# Side-chain swaps on a minibinder for a bacterial cupin domain protein

The starting design is a 72-residue minibinder that sits against a bacterial cupin domain-containing protein, mostly on its loops.

Target: MPRQRQGMTCGKGQPWETSMTGRFTSSSEVRREALPWGTLAWFSSPADTGARSLVVLEVDLKPEAGHAFHKHPSQEEVIYVIEGEVEQWVDQEKRMLVPGDSAFIGPDVVHASFNAGKGDAKLLAILSPAIGEEGYELVDVEGVEPWASIR

Starting design: SSERRVERALVERYRELVAEGKAKDYQDFTAAAYEMAAANRDVLSPEELRRVRRRARRRLVRDGVLKLAKLQ

Computed backbone of the complex, before any changes:
């Protein structure tokens, strides 16, 4: 029973559980990744915030462009439209989403989000669990049938 | 028509990129198609641009310039 006099944390027998604290992410300083079809803003990820479960991306879609057909083998995803009109695909079905609309996408389900409007579109992508340091797994299938030809 | 002109331009542009060794796969076609859409969005509607992309893709696949894959 040695630890009576030092800056003692709690007692014996239990491992201490270290809780993650929170952190703030400024939109002016968030890590942004430019792509031919738009921009990813990494608001939460293992690398950016220490997240273990939630990955949060703000996604800008250029007019007439989009994140073409892909999937995340082990992750659920919610797409929530912040601005503009989004042609959202889940598997082989599509729906036009407007600000305030959302889609849930199960693990390993192919999906895509396209900017259907004349201006910019913006959405929030929330994935769980976080995978690896970046926080997600991406399998690109846009060159694979039926998705290569469906749109 | 404007659709056919833009379709030919996309096909020719992608063929050029392949010939120059600057395009190798489907994602490179997608990038070229998005650039062409951005350049022509004041002339063609979104639906017309999608038709242009589909026709260009079909021609390039038919001609063996662009390859589609199946998961097997």
């Amino acid at each position: 029973m040695p630890r009576q006099r030092q800056g003692m944390t709690c007692g014996k027998g239990q491992p201490w559980e270290t809780s993650m604290t929170g952190r703030f992410t400024s939109s002016s300083e968030v890590r942004r990744e430019a792509l031919p079809w738009g921009t990813l803003a990494w608001f939460s990820s293992p690398a950016d915030t220490g997240a273990r479960s939630l990955v949060v991306l703000e996604v800008d879609l250029k007019p007439e462009a989009g994140h073409a057909f892909h999937k995340h083998p082990s992750q659920e995803e919610v797409i929530y439209v912040i601005e503009g009109e989004v042609e959202q695909w889940v598997d082989q079905e599509k729906r036009m989403l407007v600000p305030g609309d959302s889609a849930f996408i199960g693990p390993d389900v192919v999906h895509a989000s396209f900017n259907a409007g004349k201006g910019d579109a913006k959405l929030l992508a929330i994935l769980s669990p976080a995978i690896g340091e970046e926080g997600y797994e991406l399998v690109d299938v846009e060159g694979v049938e039926p998705w290569a030809s469906i749109r | 028509s404007s659709e056919r002109r833009v379709e030919r331009a996309l096909v020719e542009r992608y063929r050029e990129l392949v010939a120059e060794g600057k395009a190798k796969d489907y994602q490179d076609f997608t990038a070229a198609a998005y650039e062409m859409a951005a350049a022509n969005r004041d002339v063609l509607s979104p639906e017309e641009l999608r038709r242009v992309r589909r026709r260009a893709r079909r021609r390039l696949v038919r001609d063996g310039v662009l390859k589609l894959a199946k998961l097997q």

The binder's helix 2 lies against target P36, W37, A65, G66 and the D140 to G143 stretch. Helix 3 reaches target E64, A148 and R151, and the C-terminal tail runs past target G143 and V144. All structures and effects on binding here come from a prediction model, so treat them as plausible estimates that no experiment has checked.

Each variant is made from, and compared with, the best design so far, called the working design. Swaps are always in the binder.

## 1. Positions 34 and 68

Swapping Y to W at position 34 and L to H at position 68 ranks far lower. Y34, in helix 2, packs against target W37 and A65 and hydrogen-bonds to the G66 backbone, while the tail's L68 rests on target A148. The variant has no reliable placement, and either swap could be responsible.

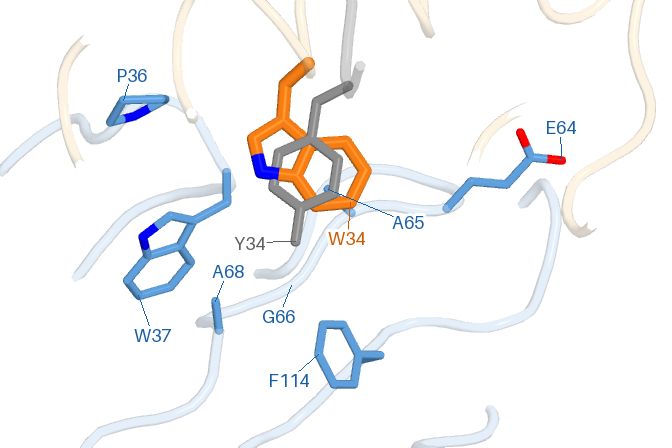
Y to W at position 34 near target W37, A65 and G66, with the old side chain gray, the new one orange and target residues blue. The close-ups each come from a single predicted structure, whose polar contacts are dashed; only those that persist from model to model count as bonds in the text.

## 2. Positions 34 and 37

Y to G at position 34 with A to I at position 37 is strongly disfavored by the calculation. No dependable pose remains. Glycine removes the ring and its hydrogen bond, and tends to weaken helices. Binder A37 has no consistent target contact to lose, though isoleucine's effect is not isolated.

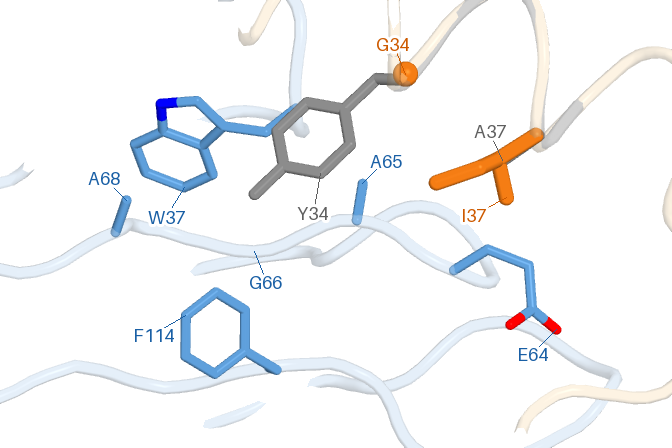
Y to G at position 34 and A to I at position 37, overlaid on the earlier pose near target W37, E64 and G66.

## 3. Positions 26 and 27

For Y to N at position 26 plus Q to Y at position 27, the predicted effect is strongly negative. In helix 2, Y26 covers target E142 and G143, and Q27 hydrogen-bonds to target D140. Shrinking one and enlarging the other may spoil the fit to this loop, and the variant's position becomes uncertain.

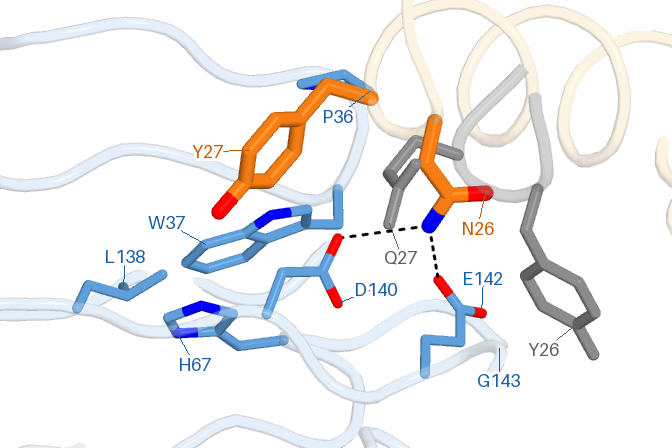
Y to N at position 26 and Q to Y at position 27, near target D140, E142 and G143.

## 4. Position 34

Y to F at position 34 is predicted to destabilize the complex severely. Phenylalanine keeps the ring and lacks only the hydroxyl, yet the model cannot place the binder with confidence. This suggests that the hydrogen bond to the target's G66 backbone is central, and that ring packing alone is insufficient.

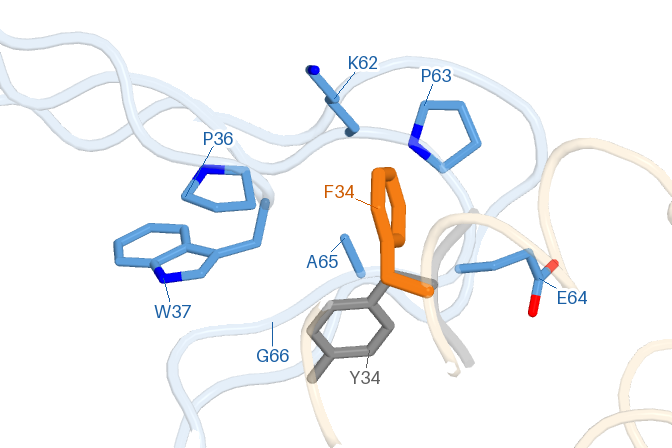
Y to F at position 34, near target W37, A65 and G66.

## 5. Positions 46 and 69

With P to R at position 46 and A to M at position 69, the variant ranks higher. In helix 3, proline packs on target E64, whereas arginine reaches target A116, packing there and hydrogen-bonding to its backbone. M69 keeps alanine's backbone bond to target G143. Binder R41 now touches target E64, and binder R50 gains a salt bridge to target E87 while approaching the like-charged K94.

Arginine's reach and hydrogen-bond donors are a plausible explanation, although neither swap is tested alone. Both enter the working design.

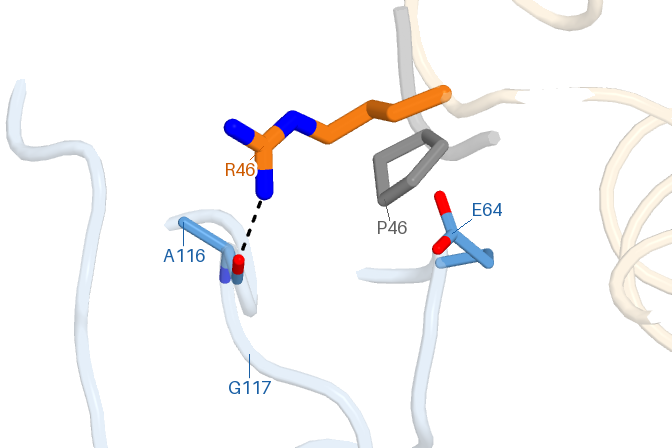
P to R at position 46, near target E64, A116 and G117.

## 6. Position 68

L to Y at position 68 is predicted to be very harmful. Leucine now nestles against target G143, E145 and A148, while tyrosine gives no trustworthy pose. The larger, rigid ring may not fit that space.

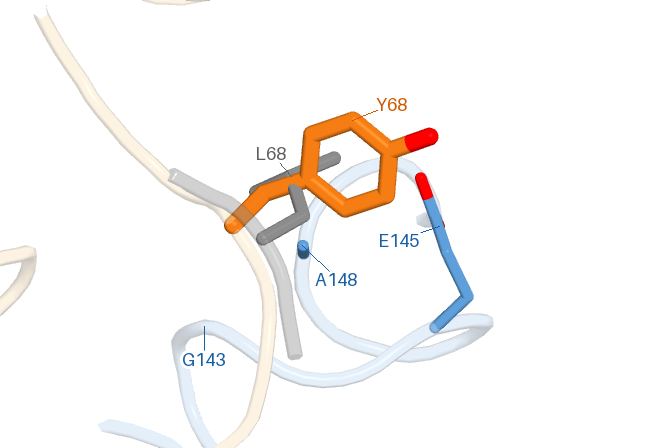
L to Y at position 68, overlaid on the earlier pose near target G143, E145 and A148.

## 7. Positions 30 and 34

T to G at position 30 together with Y to W at position 34 ranks much lower. T30, in helix 2, packs on and hydrogen-bonds to target E142. Glycine cannot supply that side-chain bond, and tryptophan lacks the hydroxyl of Y34. Either loss might explain why no clear pose emerges.

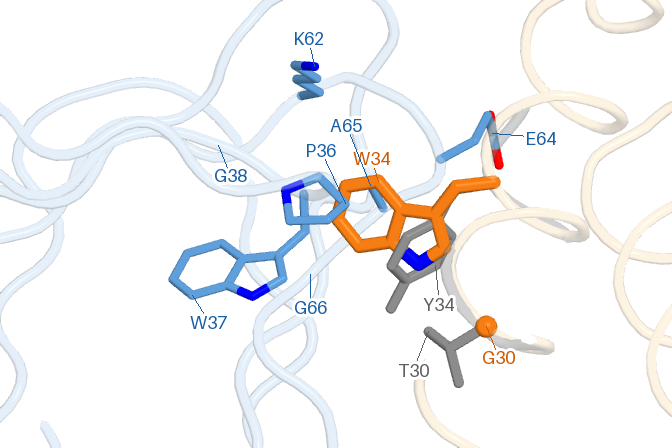
T to G at position 30 and Y to W at position 34, overlaid on the earlier pose near target W37, A65 and G66.

## 8. Position 57

The calculation strongly disfavors R to F at position 57. From helix 3, arginine packs on target A148 and hydrogen-bonds to the backbone of target A148 and R151. Phenylalanine offers bulk without a hydrogen-bond donor, which may be why the docking becomes unreliable.

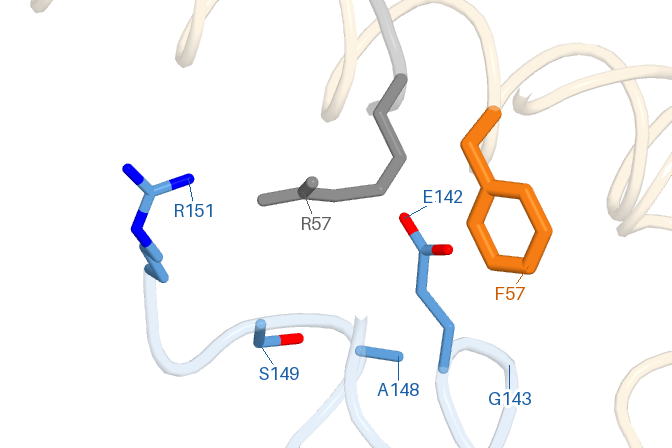
R to F at position 57, near target A148, S149 and R151.

## 9. Positions 57 and 69

Combining R to E at position 57 with M to R at position 69 has a large negative predicted effect. E57 only grazes target A148, and a carboxylate cannot donate to backbone carbonyls as arginine does. R69 keeps the G143 bond, adds one to the target's D140 backbone and packs on target V144, but binder L49 leaves target E64. The losses at 57 probably outweigh the tail's gains.

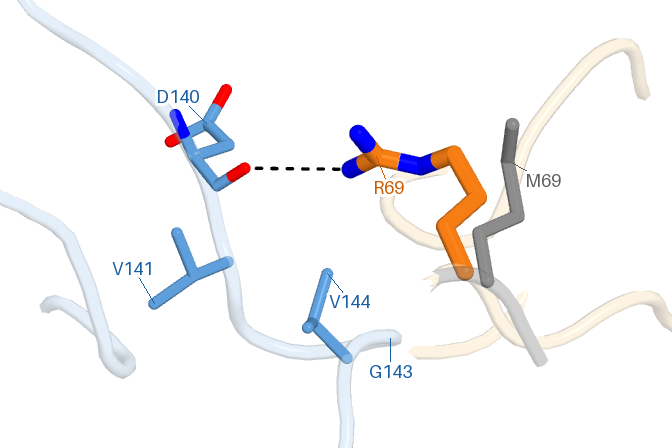
M to R at position 69, near target D140, G143 and V144.

## 10. Position 31

A to L at position 31 is predicted to stabilize the complex. Both residues pack from helix 2 onto target P36, and leucine presumably covers its nonpolar ring more fully. Binder Y26 gains a hydrogen bond to the target's A148 backbone, and binder Q27 touches target E142. Binder L49 and L68 lose contact with target E64 and G143, respectively. L31 joins the working design.

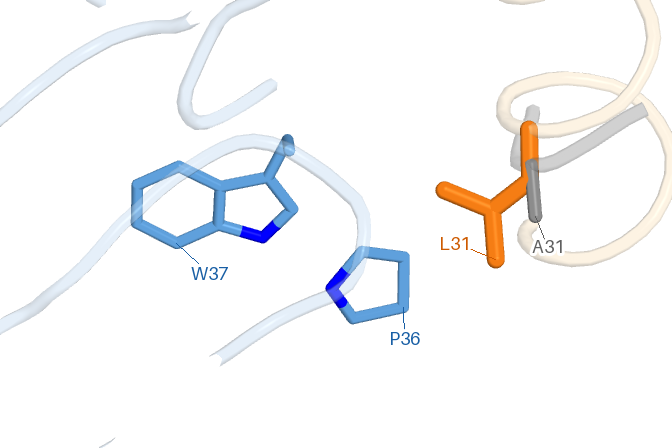
A to L at position 31, near target P36 and W37.

## 11. Position 30

T to Y at position 30 ranks far lower. Compact threonine hydrogen-bonds to target E142, but with tyrosine the model finds no convincing arrangement. Both have a hydroxyl, so its distance from the helix, or the ring's bulk, probably matters.

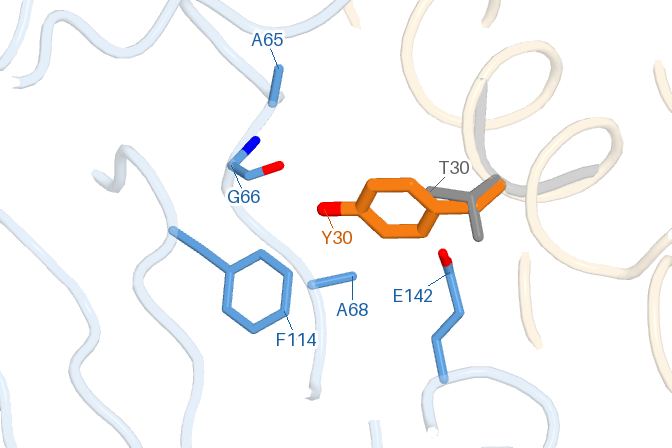
T to Y at position 30, overlaid on the earlier pose near target G66, F114 and E142.

## 12. Position 71

L to F at position 71 is predicted to be harmless, ranking about the same. Either side chain at this tail position lies on target V144 and W147, so the aromatic ring seems to add little. Leucine stays.

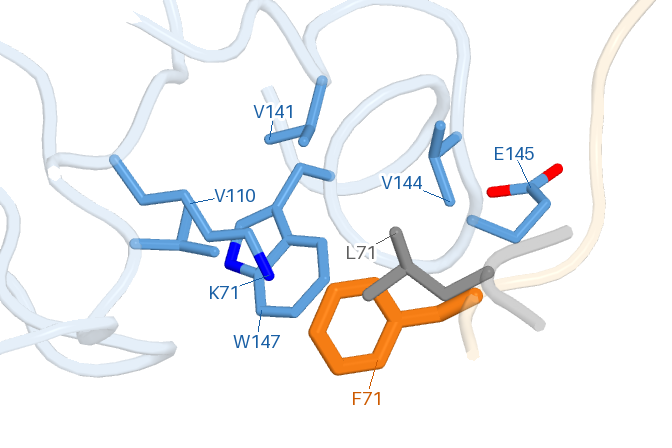
L to F at position 71, near target V144 and W147.

## 13. Positions 34 and 53

The predicted effect of Y to S at position 34 with R to W at position 53 is strongly negative. Serine's hydroxyl is probably too close to the helix to reach target G66. Tryptophan removes a positive charge of helix 3 near target R151, but without a credible pose any benefit cannot be judged.

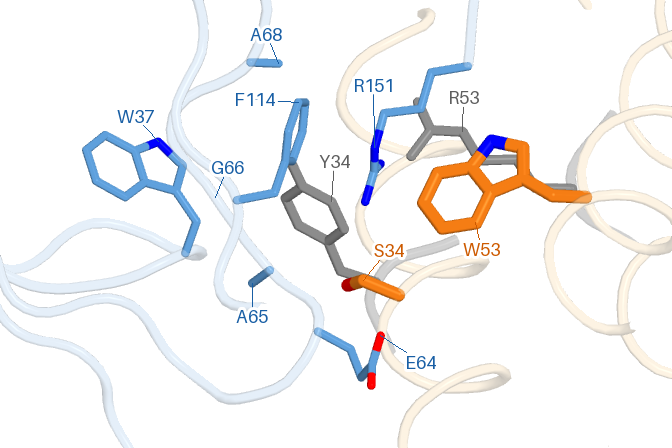
Y to S at position 34 and R to W at position 53, near target W37, G66 and R151.

## 14. Positions 26 and 57

Y to I at position 26 plus R to M at position 57 ranks lower. I26 still touches target E142 and G143 but loses tyrosine's packing and hydrogen bond at target A148. M57 packs on A148 without arginine's backbone bonds. Although binder Q27 regains its bond to target D140, nonpolar packing appears to replace the lost bonds only partly.

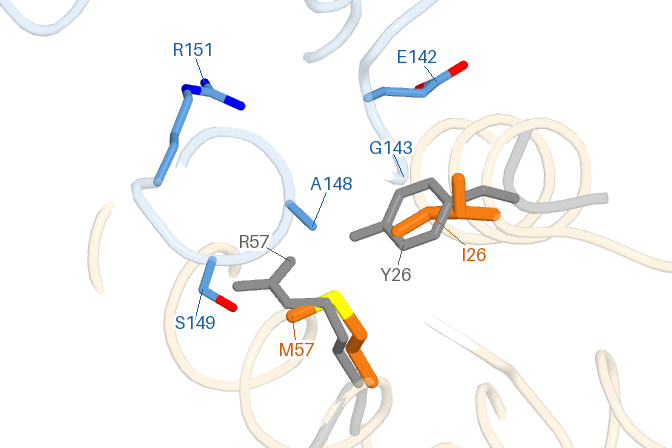
Y to I at position 26 and R to M at position 57, near target E142, A148 and R151.

## 15. Positions 30 and 50

T to H at position 30 with R to W at position 50 is heavily disfavored. The binder's placement is no longer certain. Histidine puts a ring where threonine meets target E142, and tryptophan gives up the salt bridge to target E87, along with the like-charge approach to target K94 and R151. Their effects cannot be separated.

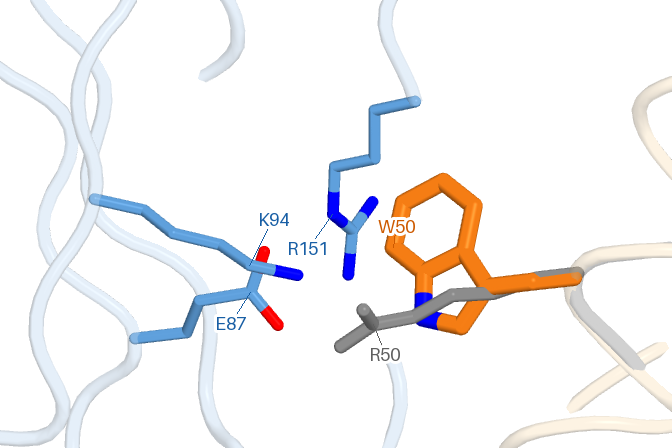
R to W at position 50, overlaid on the earlier pose near target E87, K94 and R151.

## 16. Positions 61 and 69

V to L at position 61 with M to A at position 69 is predicted to be helpful. Position 61, in helix 3, has no lasting target contact either way, though leucine generally suits helices better. The restored A69 keeps the backbone bond to target G143 and packs against it, but lacks M69's backbone bond to target E145. Binder L71 gains target V141, while binder L68 loses target A148.

These mixed shifts do not clearly explain the gain. Both swaps enter the working design.

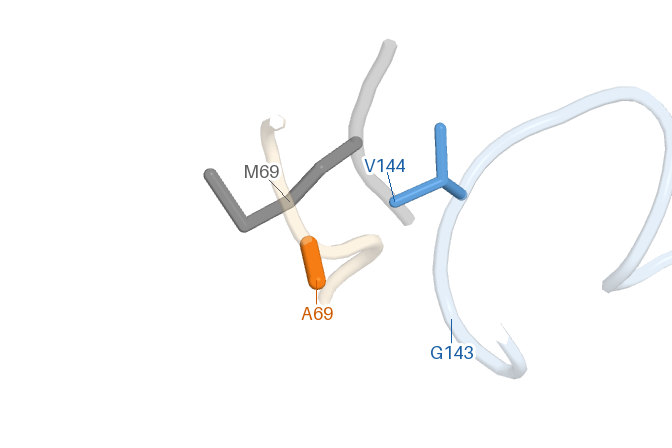
M to A at position 69, near target G143 and V144.

## 17. Positions 46 and 57

Swapping R to H at both position 46 and position 57 leaves the ranking essentially unchanged. H46 trades a salt bridge to target E64 for a hydrogen bond and packing, still touching target A116 but losing the backbone bonds to A116 and G117. H57 keeps the packing and backbone bond at target A148, though not the bond to R151.

Binder R50 loses its salt bridge, binder L49 regains target E64, and binder R53 no longer crowds target R151. Histidine seems to preserve enough polar contact, but the working design keeps both arginines.

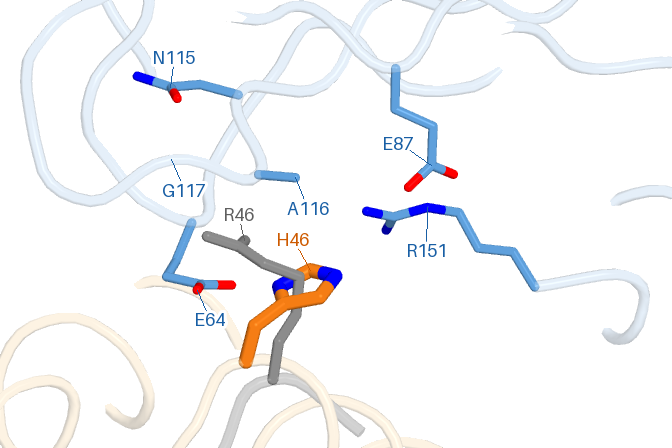
R to H at position 46, near target E64, A116 and G117.

## 18. Position 57

R to S at position 57 is predicted to destabilize the complex greatly. Serine makes no consistent target contact, and binder R46 also loses its bond to the target's G117 backbone. Being polar is apparently insufficient without the length to reach target A148.

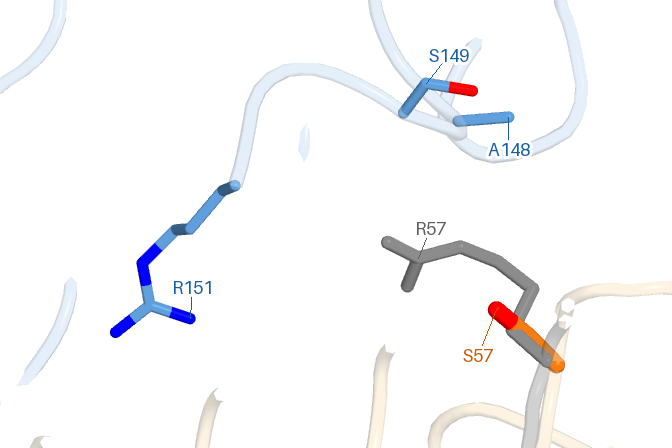
R to S at position 57, near target A148, S149 and R151.

## 19. Position 71

The predicted effect of L to N at position 71 is neutral. Asparagine keeps the contact with target V144 but loses V141, while binder R53 gains a hydrogen bond to the target's R151 backbone. This position seems to tolerate quite different chemistry, and leucine is retained.

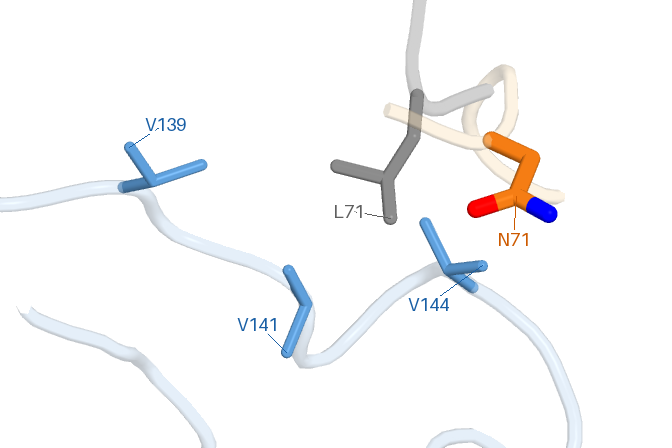
L to N at position 71, near target V141 and V144.

## What this target wants from a binder

The best design overall is variant 16, which ranks far higher than the start. It carries A to L at position 31, P to R at position 46 and V to L at position 61, with position 69 back to alanine. Its interface is predicted with confidence.

Final design: SSERRVERALVERYRELVAEGKAKDYQDFTLAAYEMAAANRDVLSREELRRVRRRARRRLLRDGVLKLAKLQ

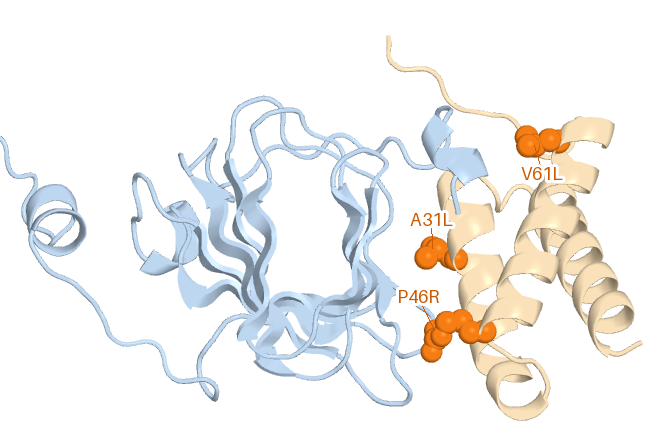
The final complex, with the target pale blue, the binder pale orange and side chains that differ from the start as orange spheres.

On helix 2, the predictions favor tyrosine at 34 for target W37, A65 and the G66 backbone, compact threonine at 30 for target E142, and leucine at 31 against target P36. Tyrosine at 26 also looks worth keeping, although it is only changed in pairs.

On helix 3, they favor a side chain at 57 that both reaches target A148 and donates a hydrogen bond to its backbone. Arginine does this, and histidine holds up in a paired swap. Arginine at 46 suits target E64 and the A116 and G117 backbone, with histidine again a possible substitute. In the tail, they favor leucine over tyrosine at 68 and retain the backbone bond from 69 to target G143, while 71 is permissive.

The calculations argue against losing the hydroxyl at 34, adding bulky rings at 30 or 68, and placing short, acidic or purely nonpolar side chains at 57. Much of what this target offers is exposed backbone, so the favored side chains combine packing with a hydrogen-bonding group at the right distance.